# A minibinder against a CBS domain protein from Myxococcota

The starting design was a 66-residue minibinder that lay with its second helix and first strand against a CBS domain protein from Myxococcota. All structures and outcomes here come from computational predictions of the interface, and none was measured.

Target sequence: MTTQTHARTTRVTKHSKLTMNDVMTAQPVTVGRDQPLAVAHAMMREHGCRHLPVLEHGDLVGVVSQRDLYFLETIAGVDMDTDRVDDAMSSDAYAVTPDAPVQEVAAEMAAHKYGCAVVMERGRVAGIFTATDALRVLAGFVP

Starting binder: DPLARFERFRDSPARRAALRQIIRIAKQDPDYPGAARLYPFVEDGTLYVLIRDGGNERVRRFPLPQ

In silico complex, binder last:
Amino acid sequence: MTTQTHARTTRVTKHSKLTMNDVMTAQPVTVGRDQPLAVAHAMMREHGCRHLPVLEHGDLVGVVSQRDLYFLETIAGVDMDTDRVDDAMSSDAYAVTPDAPVQEVAAEMAAHKYGCAVVMERGRVAGIFTATDALRVLAGFVP
Amino acid sequence: DPLARFERFRDSPARRAALRQIIRIAKQDPDYPGAARLYPFVEDGTLYVLIRDGGNERVRRFPLPQ
């Protein structure tokens, strides 16, 4: 029911539950659903990321990954300059809130094989949390 | 000849639907070959994929959900 009762704390201690806000990559680069696949691939290279939230008019409509793009290159007739992100994206992106506990998000990602969770706040993309980020948290690295 | 069927299908209006279906299938099947070259075509509501992998060829069939 209550989403946030103690917002005054600026830091989460090691003995309390870490949340997406503590570990996510804030303000990730995004791509539009109608943009060419080549643009998404270039953005991943430029920004060193393997997942992009996909937007349409500011709304989250999916996620596209570097693995998706590599797989598409094996399909004859695919043109990275004219085929669109919409053709490659997963339209059922896993979205969570900034206060979602890391343990719950990681468990859901493992159970459903999601490569990332998109962190949404007030209808906007606020962050992204990847399987690699989950491994970093497990290894004791907190951003 | 599956390759000839791919060539005739390549410019068809159904190309994008076939593309989306192949991606959906591959995301659900981690054993789908990553090194193979895939040549999709649709006939009679069935998605066919010619798979060329190193010198081997095979054709897989998938129902097209729409």

On the binder's second helix, Leu19, Ile22, Ile23 and Ala26 covered a hydrophobic patch formed by target Phe71, Leu72, Ile75 and Val78. Around it, binder Arg15, Arg16 and Arg20 paired with target aspartates 83, 86 and 87, while Lys27 reached target Asp68. On the strand, binder Leu38 made backbone hydrogen bonds with target Thr74 and Ala76. Each design was built on, and compared with, the best so far, called the reference.

## The second helix and its neighboring strand

With Lys27Tyr and Tyr39Phe, predicted association was disfavored relative to the reference. Binder Lys27 had made a salt bridge with target Asp68 and hydrogen bonds to Ser90 and the Ala88 backbone, whereas tyrosine only leaned on target Arg67. On the strand, Phe39 lost the contact with target Ala76, so either site could have been responsible.

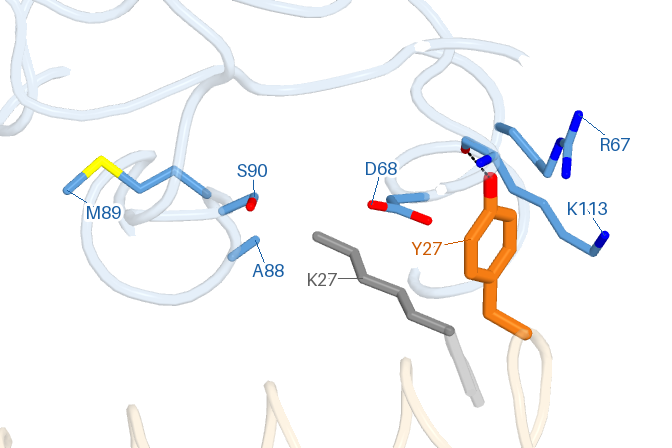
Lys27Tyr near target Arg67, Asp68, Ala88 and Ser90, with the old side chain gray, the new one orange and target residues blue. Dashes in these pictures mark polar contacts in a single prediction; only those that persist from model to model count as bonds in the text.

Leu19Lys with Arg20Pro greatly diminished predicted affinity. Binder Leu19 had covered target Ile75 and Val78, and Arg20 had held target Asp86, but the variant could not be placed reliably. A charge on a hydrophobic patch and a proline within a helix were both plausible causes.

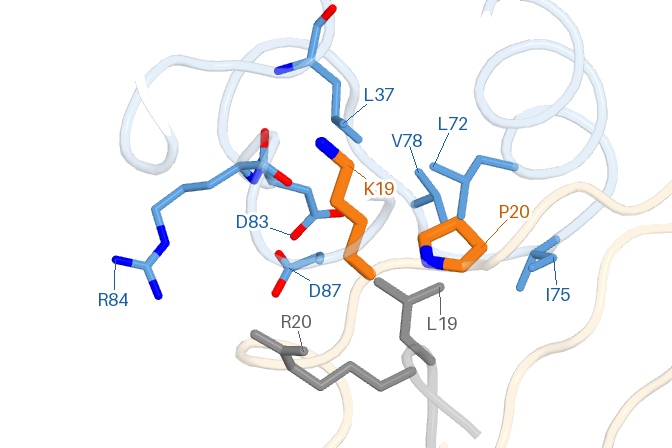
Leu19Lys and Arg20Pro, laid onto the reference pose, near target Ile75, Val78, Asp83 and Asp87.

The complex bearing Ala26Val, Tyr39Val and Pro40Thr was predicted to be much looser. The original residues had rested on target Phe71, Ala76 and Ile75, respectively. No dependable binding mode emerged, leaving no new contacts to explain the loss.

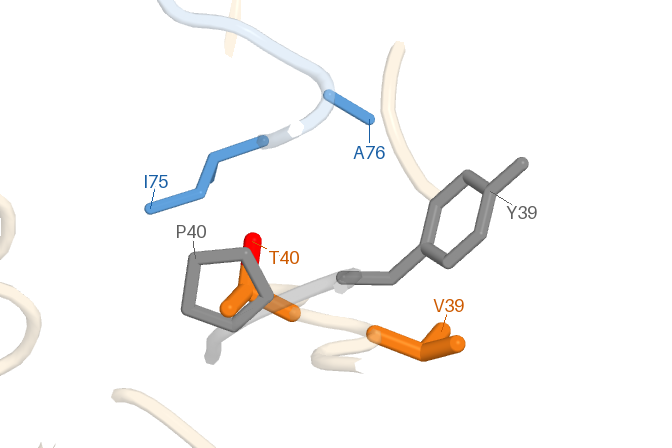
Tyr39Val and Pro40Thr beside target Ile75 and Ala76.

Next to the reference, the Arg16Tyr and Arg37Glu variant was expected to bind far worse. Binder Arg16 had bridged to target Asp83 and Asp87, and Arg37 had bonded to the backbone of target Glu73. The new placement was uncertain, but losing positive charge probably suited this acidic surface poorly.

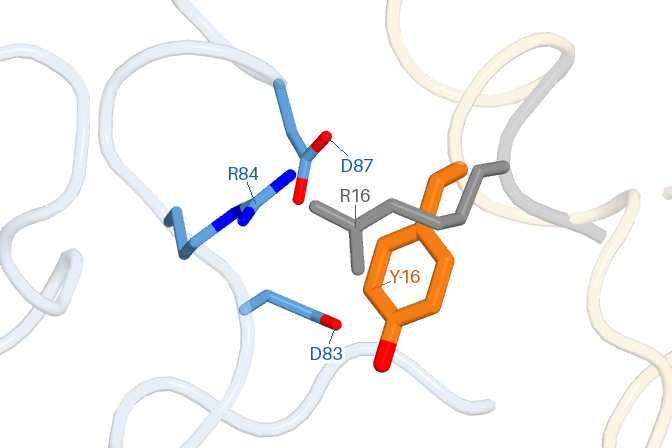
Arg16Tyr beside target Asp83, Arg84 and Asp87.

For the binder carrying Ile23Val, Tyr32Val and Arg37Thr, modelled association was on par with the reference, which was kept. Val23 retained target Leu72 and exchanged Phe71 for Ala88. In the binder's loop, Val32 only grazed target Phe71, where tyrosine had packed, and Thr37 lost the bond to target Glu73. Those original contacts therefore seemed dispensable here.

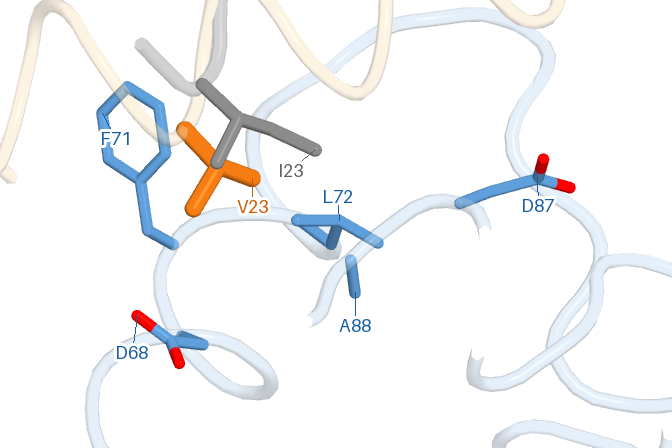
Ile23Val among target Phe71, Leu72 and Ala88.

Predicted affinity fell sharply with Ile22Tyr and Lys27Leu, and the binder found no convincing position. Its Ile22 had fitted against target Phe71 and Ile75, where tyrosine may have been too bulky, and leucine could not replace the lysine's salt bridge to target Asp68.

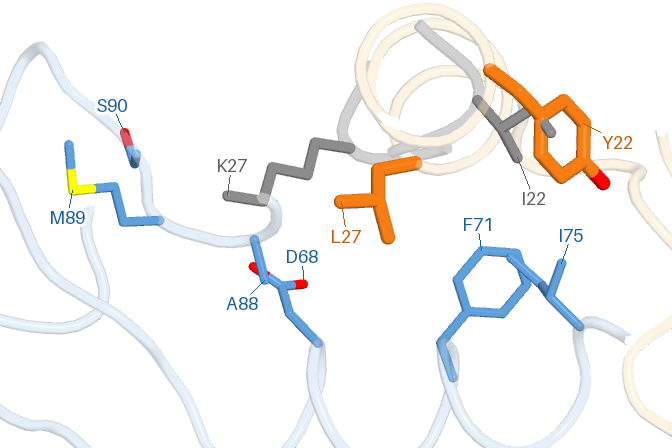
Ile22Tyr and Lys27Leu near target Asp68, Phe71, Ile75 and Ser90.

With Ile23Leu and Leu38Ile, the modelled complex was about as tight as the reference, and neither mutation was kept. Leu23 left target Leu72 for Asp68 and Ala88 while staying on Phe71. Ile38 preserved the backbone bonds and the packing against target Phe71 and Ile75. Both sites appeared to tolerate a reshaped aliphatic side chain.

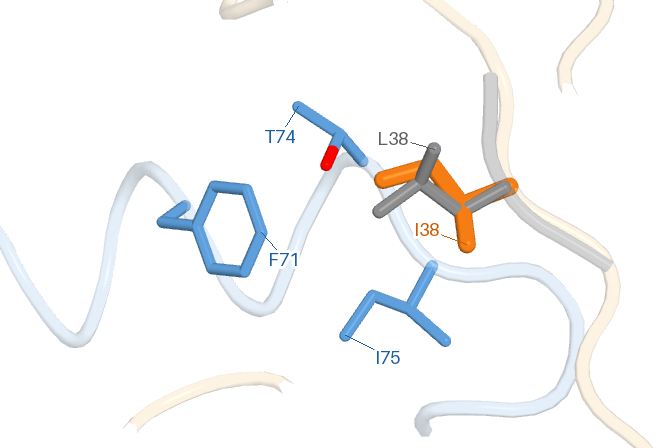
Leu38Ile against target Phe71, Thr74 and Ile75.

The Arg20Asp and Leu38Tyr variant was predicted to bind worse. Tyr38 kept the leucine's contacts, but Asp20 lost hold of target Asp86, although binder Arg16 picked up a salt bridge there. Placing a carboxylate near the target's aspartates was a likely cost.

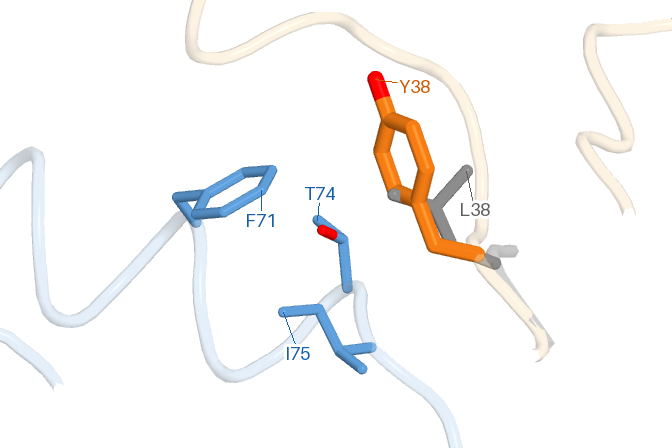
Leu38Tyr against target Phe71, Thr74 and Ile75.

## Around the target's Gly77 loop

For the binder carrying Arg15Phe, Ala18Asn and Ala26Leu, predicted association was strongly favored, and this became the reference. Arg15 had bonded to the backbone of target Gly77 and paired with Asp83; phenylalanine instead lay against that glycine, whose exposed backbone can accommodate a flat ring. Leu26 offered target Phe71 more hydrophobic surface than alanine had, while Asn18 made no lasting contact. Better packing at either end of the helix may explain the gain, but no mutation was tested alone.

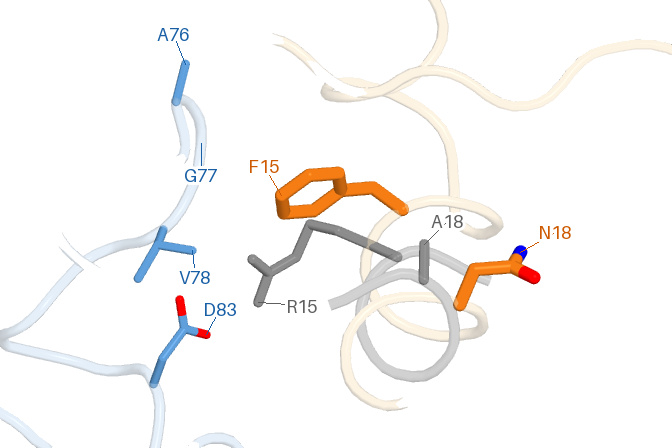
Arg15Phe and Ala18Asn near target Gly77, Val78 and Asp83.

Phe15Tyr, Arg37Glu and Leu38Ile diminished computed affinity against this new reference. Tyr15 added hydrogen bonds to the backbone of target Gly77 and Val78, but binder Arg16 lost its own bond to Gly77. Glu37 gave up target Glu73 and Ala76, and Ile38 kept its backbone pairing while slipping off target Phe71 and Ile75. The new bonds apparently did not repay these losses.

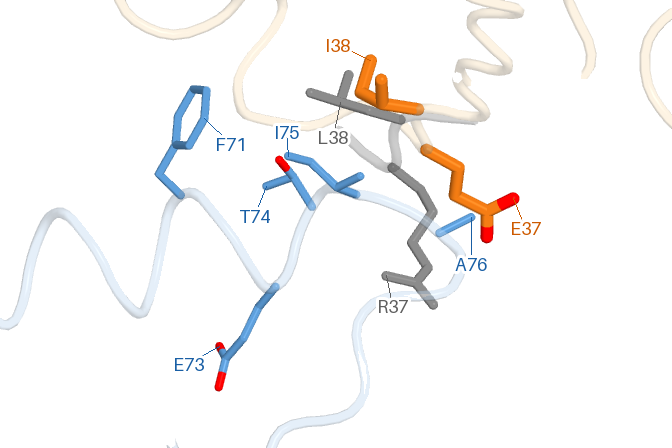
Arg37Glu and Leu38Ile along target Phe71, Glu73, Thr74, Ile75 and Ala76.

The complex bearing Phe6Val and Gly34Asn was predicted to be looser. Phe6, on the binder's first helix, had reached target Ala76, and valine seemed too short to do so. Binder Arg37 also left Ala76, while loop position 34 only brushed target Thr74 before and after.

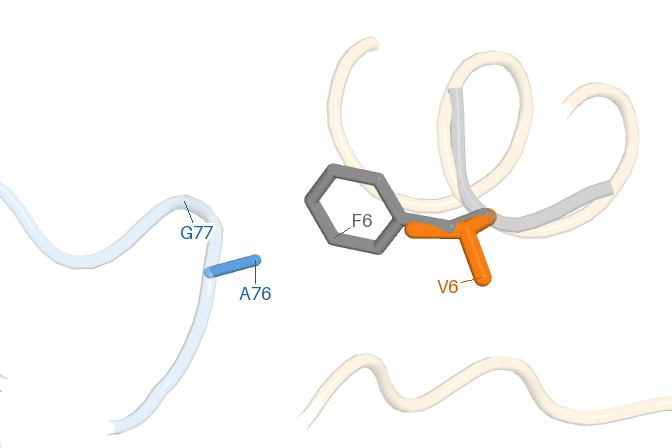
Phe6Val near target Ala76 and Gly77.

## The hydrophobic patch and its acidic rim

The Leu19Tyr and Lys27Arg variant was expected to bind worse than the reference. Tyr19 pressed on target Val78, Asp83 and Asp87, which leucine had only skimmed, and hydrogen-bonded to Asp83. Arg27 kept the lysine's partners and added target Ser90. Binder Ile23 lost target Asp87, but otherwise the contacts did not explain the decline.

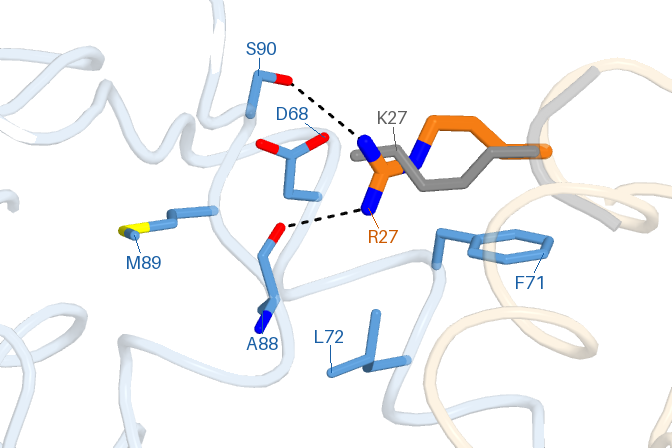
Lys27Arg among target Asp68, Phe71, Ala88 and Ser90.

With Leu19Val, Arg20Tyr and Arg37Gln, modelled association was disfavored. Val19 scarcely reached target Val78, and Gln37 shifted from target Glu73 and Ala76 to Thr74. Tyr20 still lay on target Asp87 but lacked the arginine's salt bridge and hydrogen bond to Asp86, again suggesting a role for positive charge there.

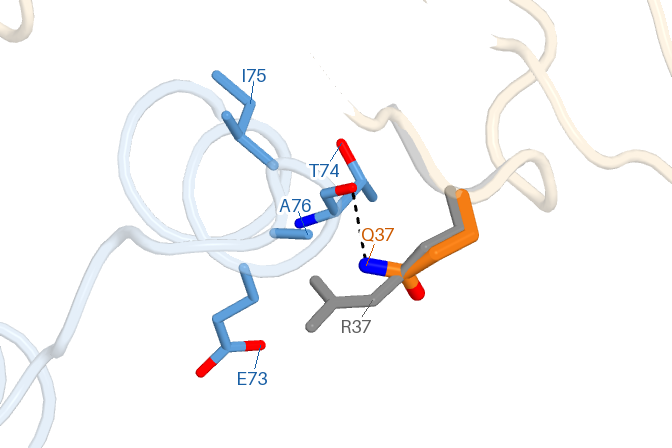
Arg37Gln beside target Glu73, Thr74 and Ala76.

Predicted affinity dropped steeply with Phe15Leu and Ile23Gln. Leu15 still met target Gly77, while Gln23 kept target Leu72 and traded Asp87 for Phe71. Burying a polar amide against hydrophobic residues may have been costly, as may losing the ring at binder position 15.

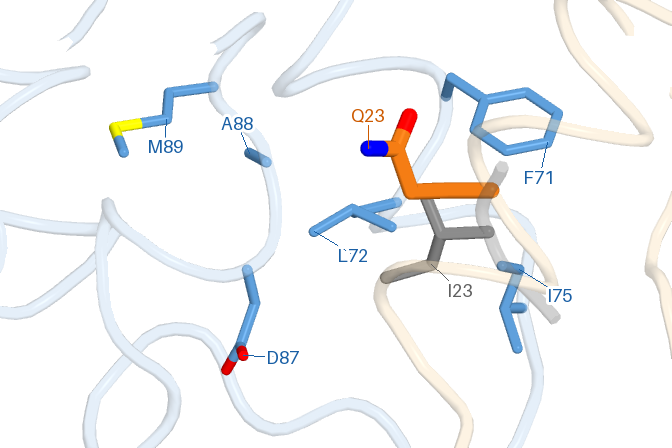
Ile23Gln among target Phe71, Leu72, Ile75 and Asp87.

## The target surface from Phe71 to Val78

The complex bearing Phe6Ile, Arg37Glu and Leu38Met was computed to be far looser. Met38 reproduced the leucine's contacts, but Ile6 and Glu37 both let go of target Ala76, and the bond to target Glu73 disappeared. Uncovering Ala76 and bringing an acid near Glu73 could each have contributed.

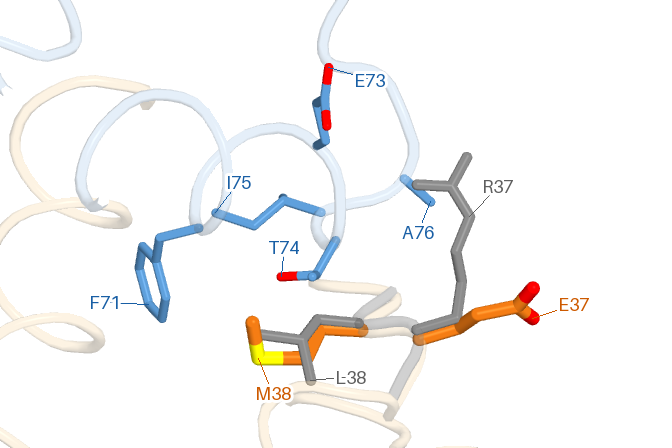
Arg37Glu and Leu38Met along target Phe71, Glu73, Thr74, Ile75 and Ala76.

The Leu26Tyr, Lys27Ile and Pro40Ile variant was predicted to bind much worse. The replaced residues had engaged target Phe71, Asp68, Ala88 and Ile75, and no trustworthy arrangement took their place. Crowding at Phe71 and loss of the lysine's charge were possible reasons.

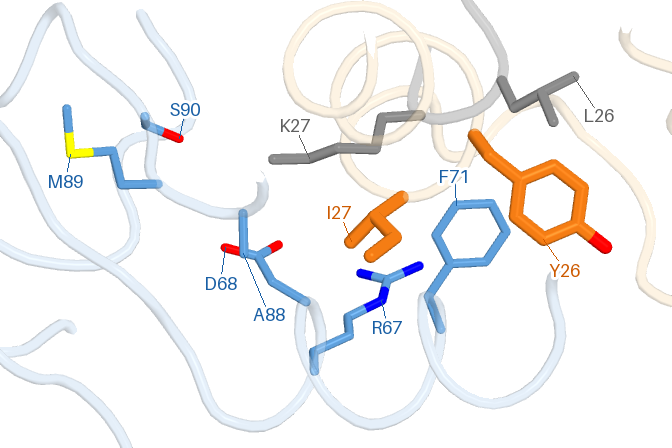
Leu26Tyr and Lys27Ile near target Asp68, Phe71 and Ala88.

For the binder carrying Phe6Leu, Phe15Trp and Arg37Glu, predicted association was strongly disfavored. Trp15 extended from target Gly77 onto Val78, but binder Arg16 lost its bond to Gly77. Leu6 now only grazed target Ala76, and Glu37 lost target Glu73 and Ala76, so the larger ring could not be judged separately.

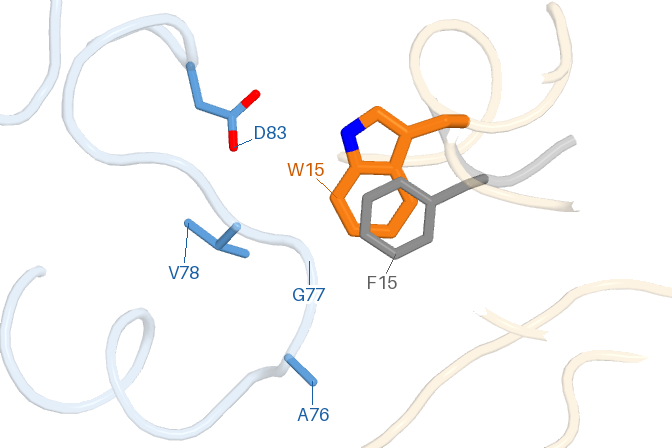
Phe15Trp beside target Ala76, Gly77 and Val78.

Ser12Glu with Ile23Val improved predicted affinity, and both were kept. Binder position 12, in a loop, had no stable contact before or after. Val23 stayed on target Leu72 and exchanged Asp87 for Phe71, while binder Leu19 settled onto target Val78 and Asp83, and binder Arg16 packed against Asp83. The smaller side chain may have let the helix seat more closely, though valine had brought no net gain in its earlier combination.

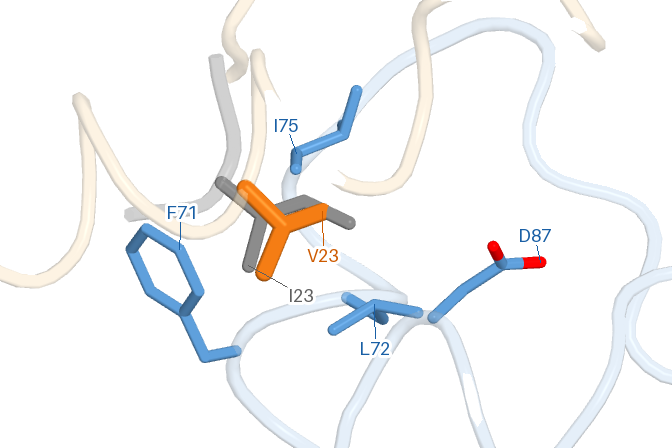
Ile23Val among target Phe71, Leu72, Ile75 and Asp87.

## The interface as a whole

The best design carried Ser12Glu, Arg15Phe, Ala18Asn, Ile23Val and Ala26Leu. It was predicted to bind far better than the starting binder, with a confidently modelled interface.

Final binder: DPLARFERFRDEPAFRANLRQIVRILKQDPDYPGAARLYPFVEDGTLYVLIRDGGNERVRRFPLPQ

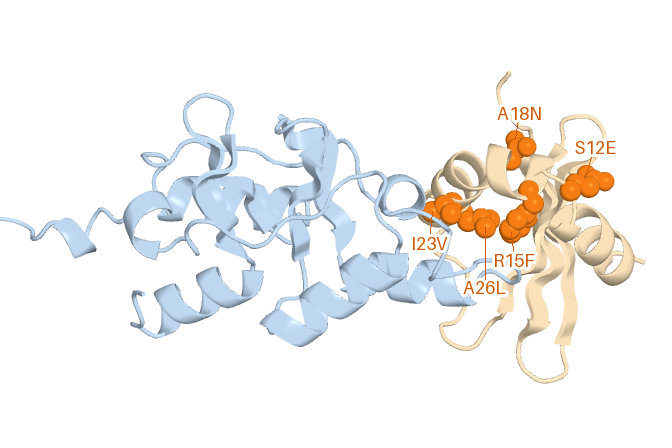
The final complex, with the target pale blue, the binder pale orange and side chains that differ from the start as orange spheres.

The predictions favored a binder with modest aliphatic side chains over the hydrophobic patch: Val23 and Leu26 on target Phe71, and Leu19 on target Val78. They also favored phenylalanine at binder positions 6 and 15, against target Ala76 and Gly77, and positive charge at Arg16, Arg20 and Lys27, facing target Asp83, Asp86 and Asp68, respectively. On the binder's strand, Leu38 supplied backbone pairing with target Thr74 and Ala76, while Tyr39 and Pro40 covered target Ala76 and Ile75.

Because mutations always came in groups, the warnings remain inferences. The predictions disfavored designs with lysine at binder position 19, glutamine at 23, proline within the second helix, tyrosine at 19, 22 or 26, an aliphatic residue at 6, acids at 20 or 37, or no positive charge at 16, 20 or 27.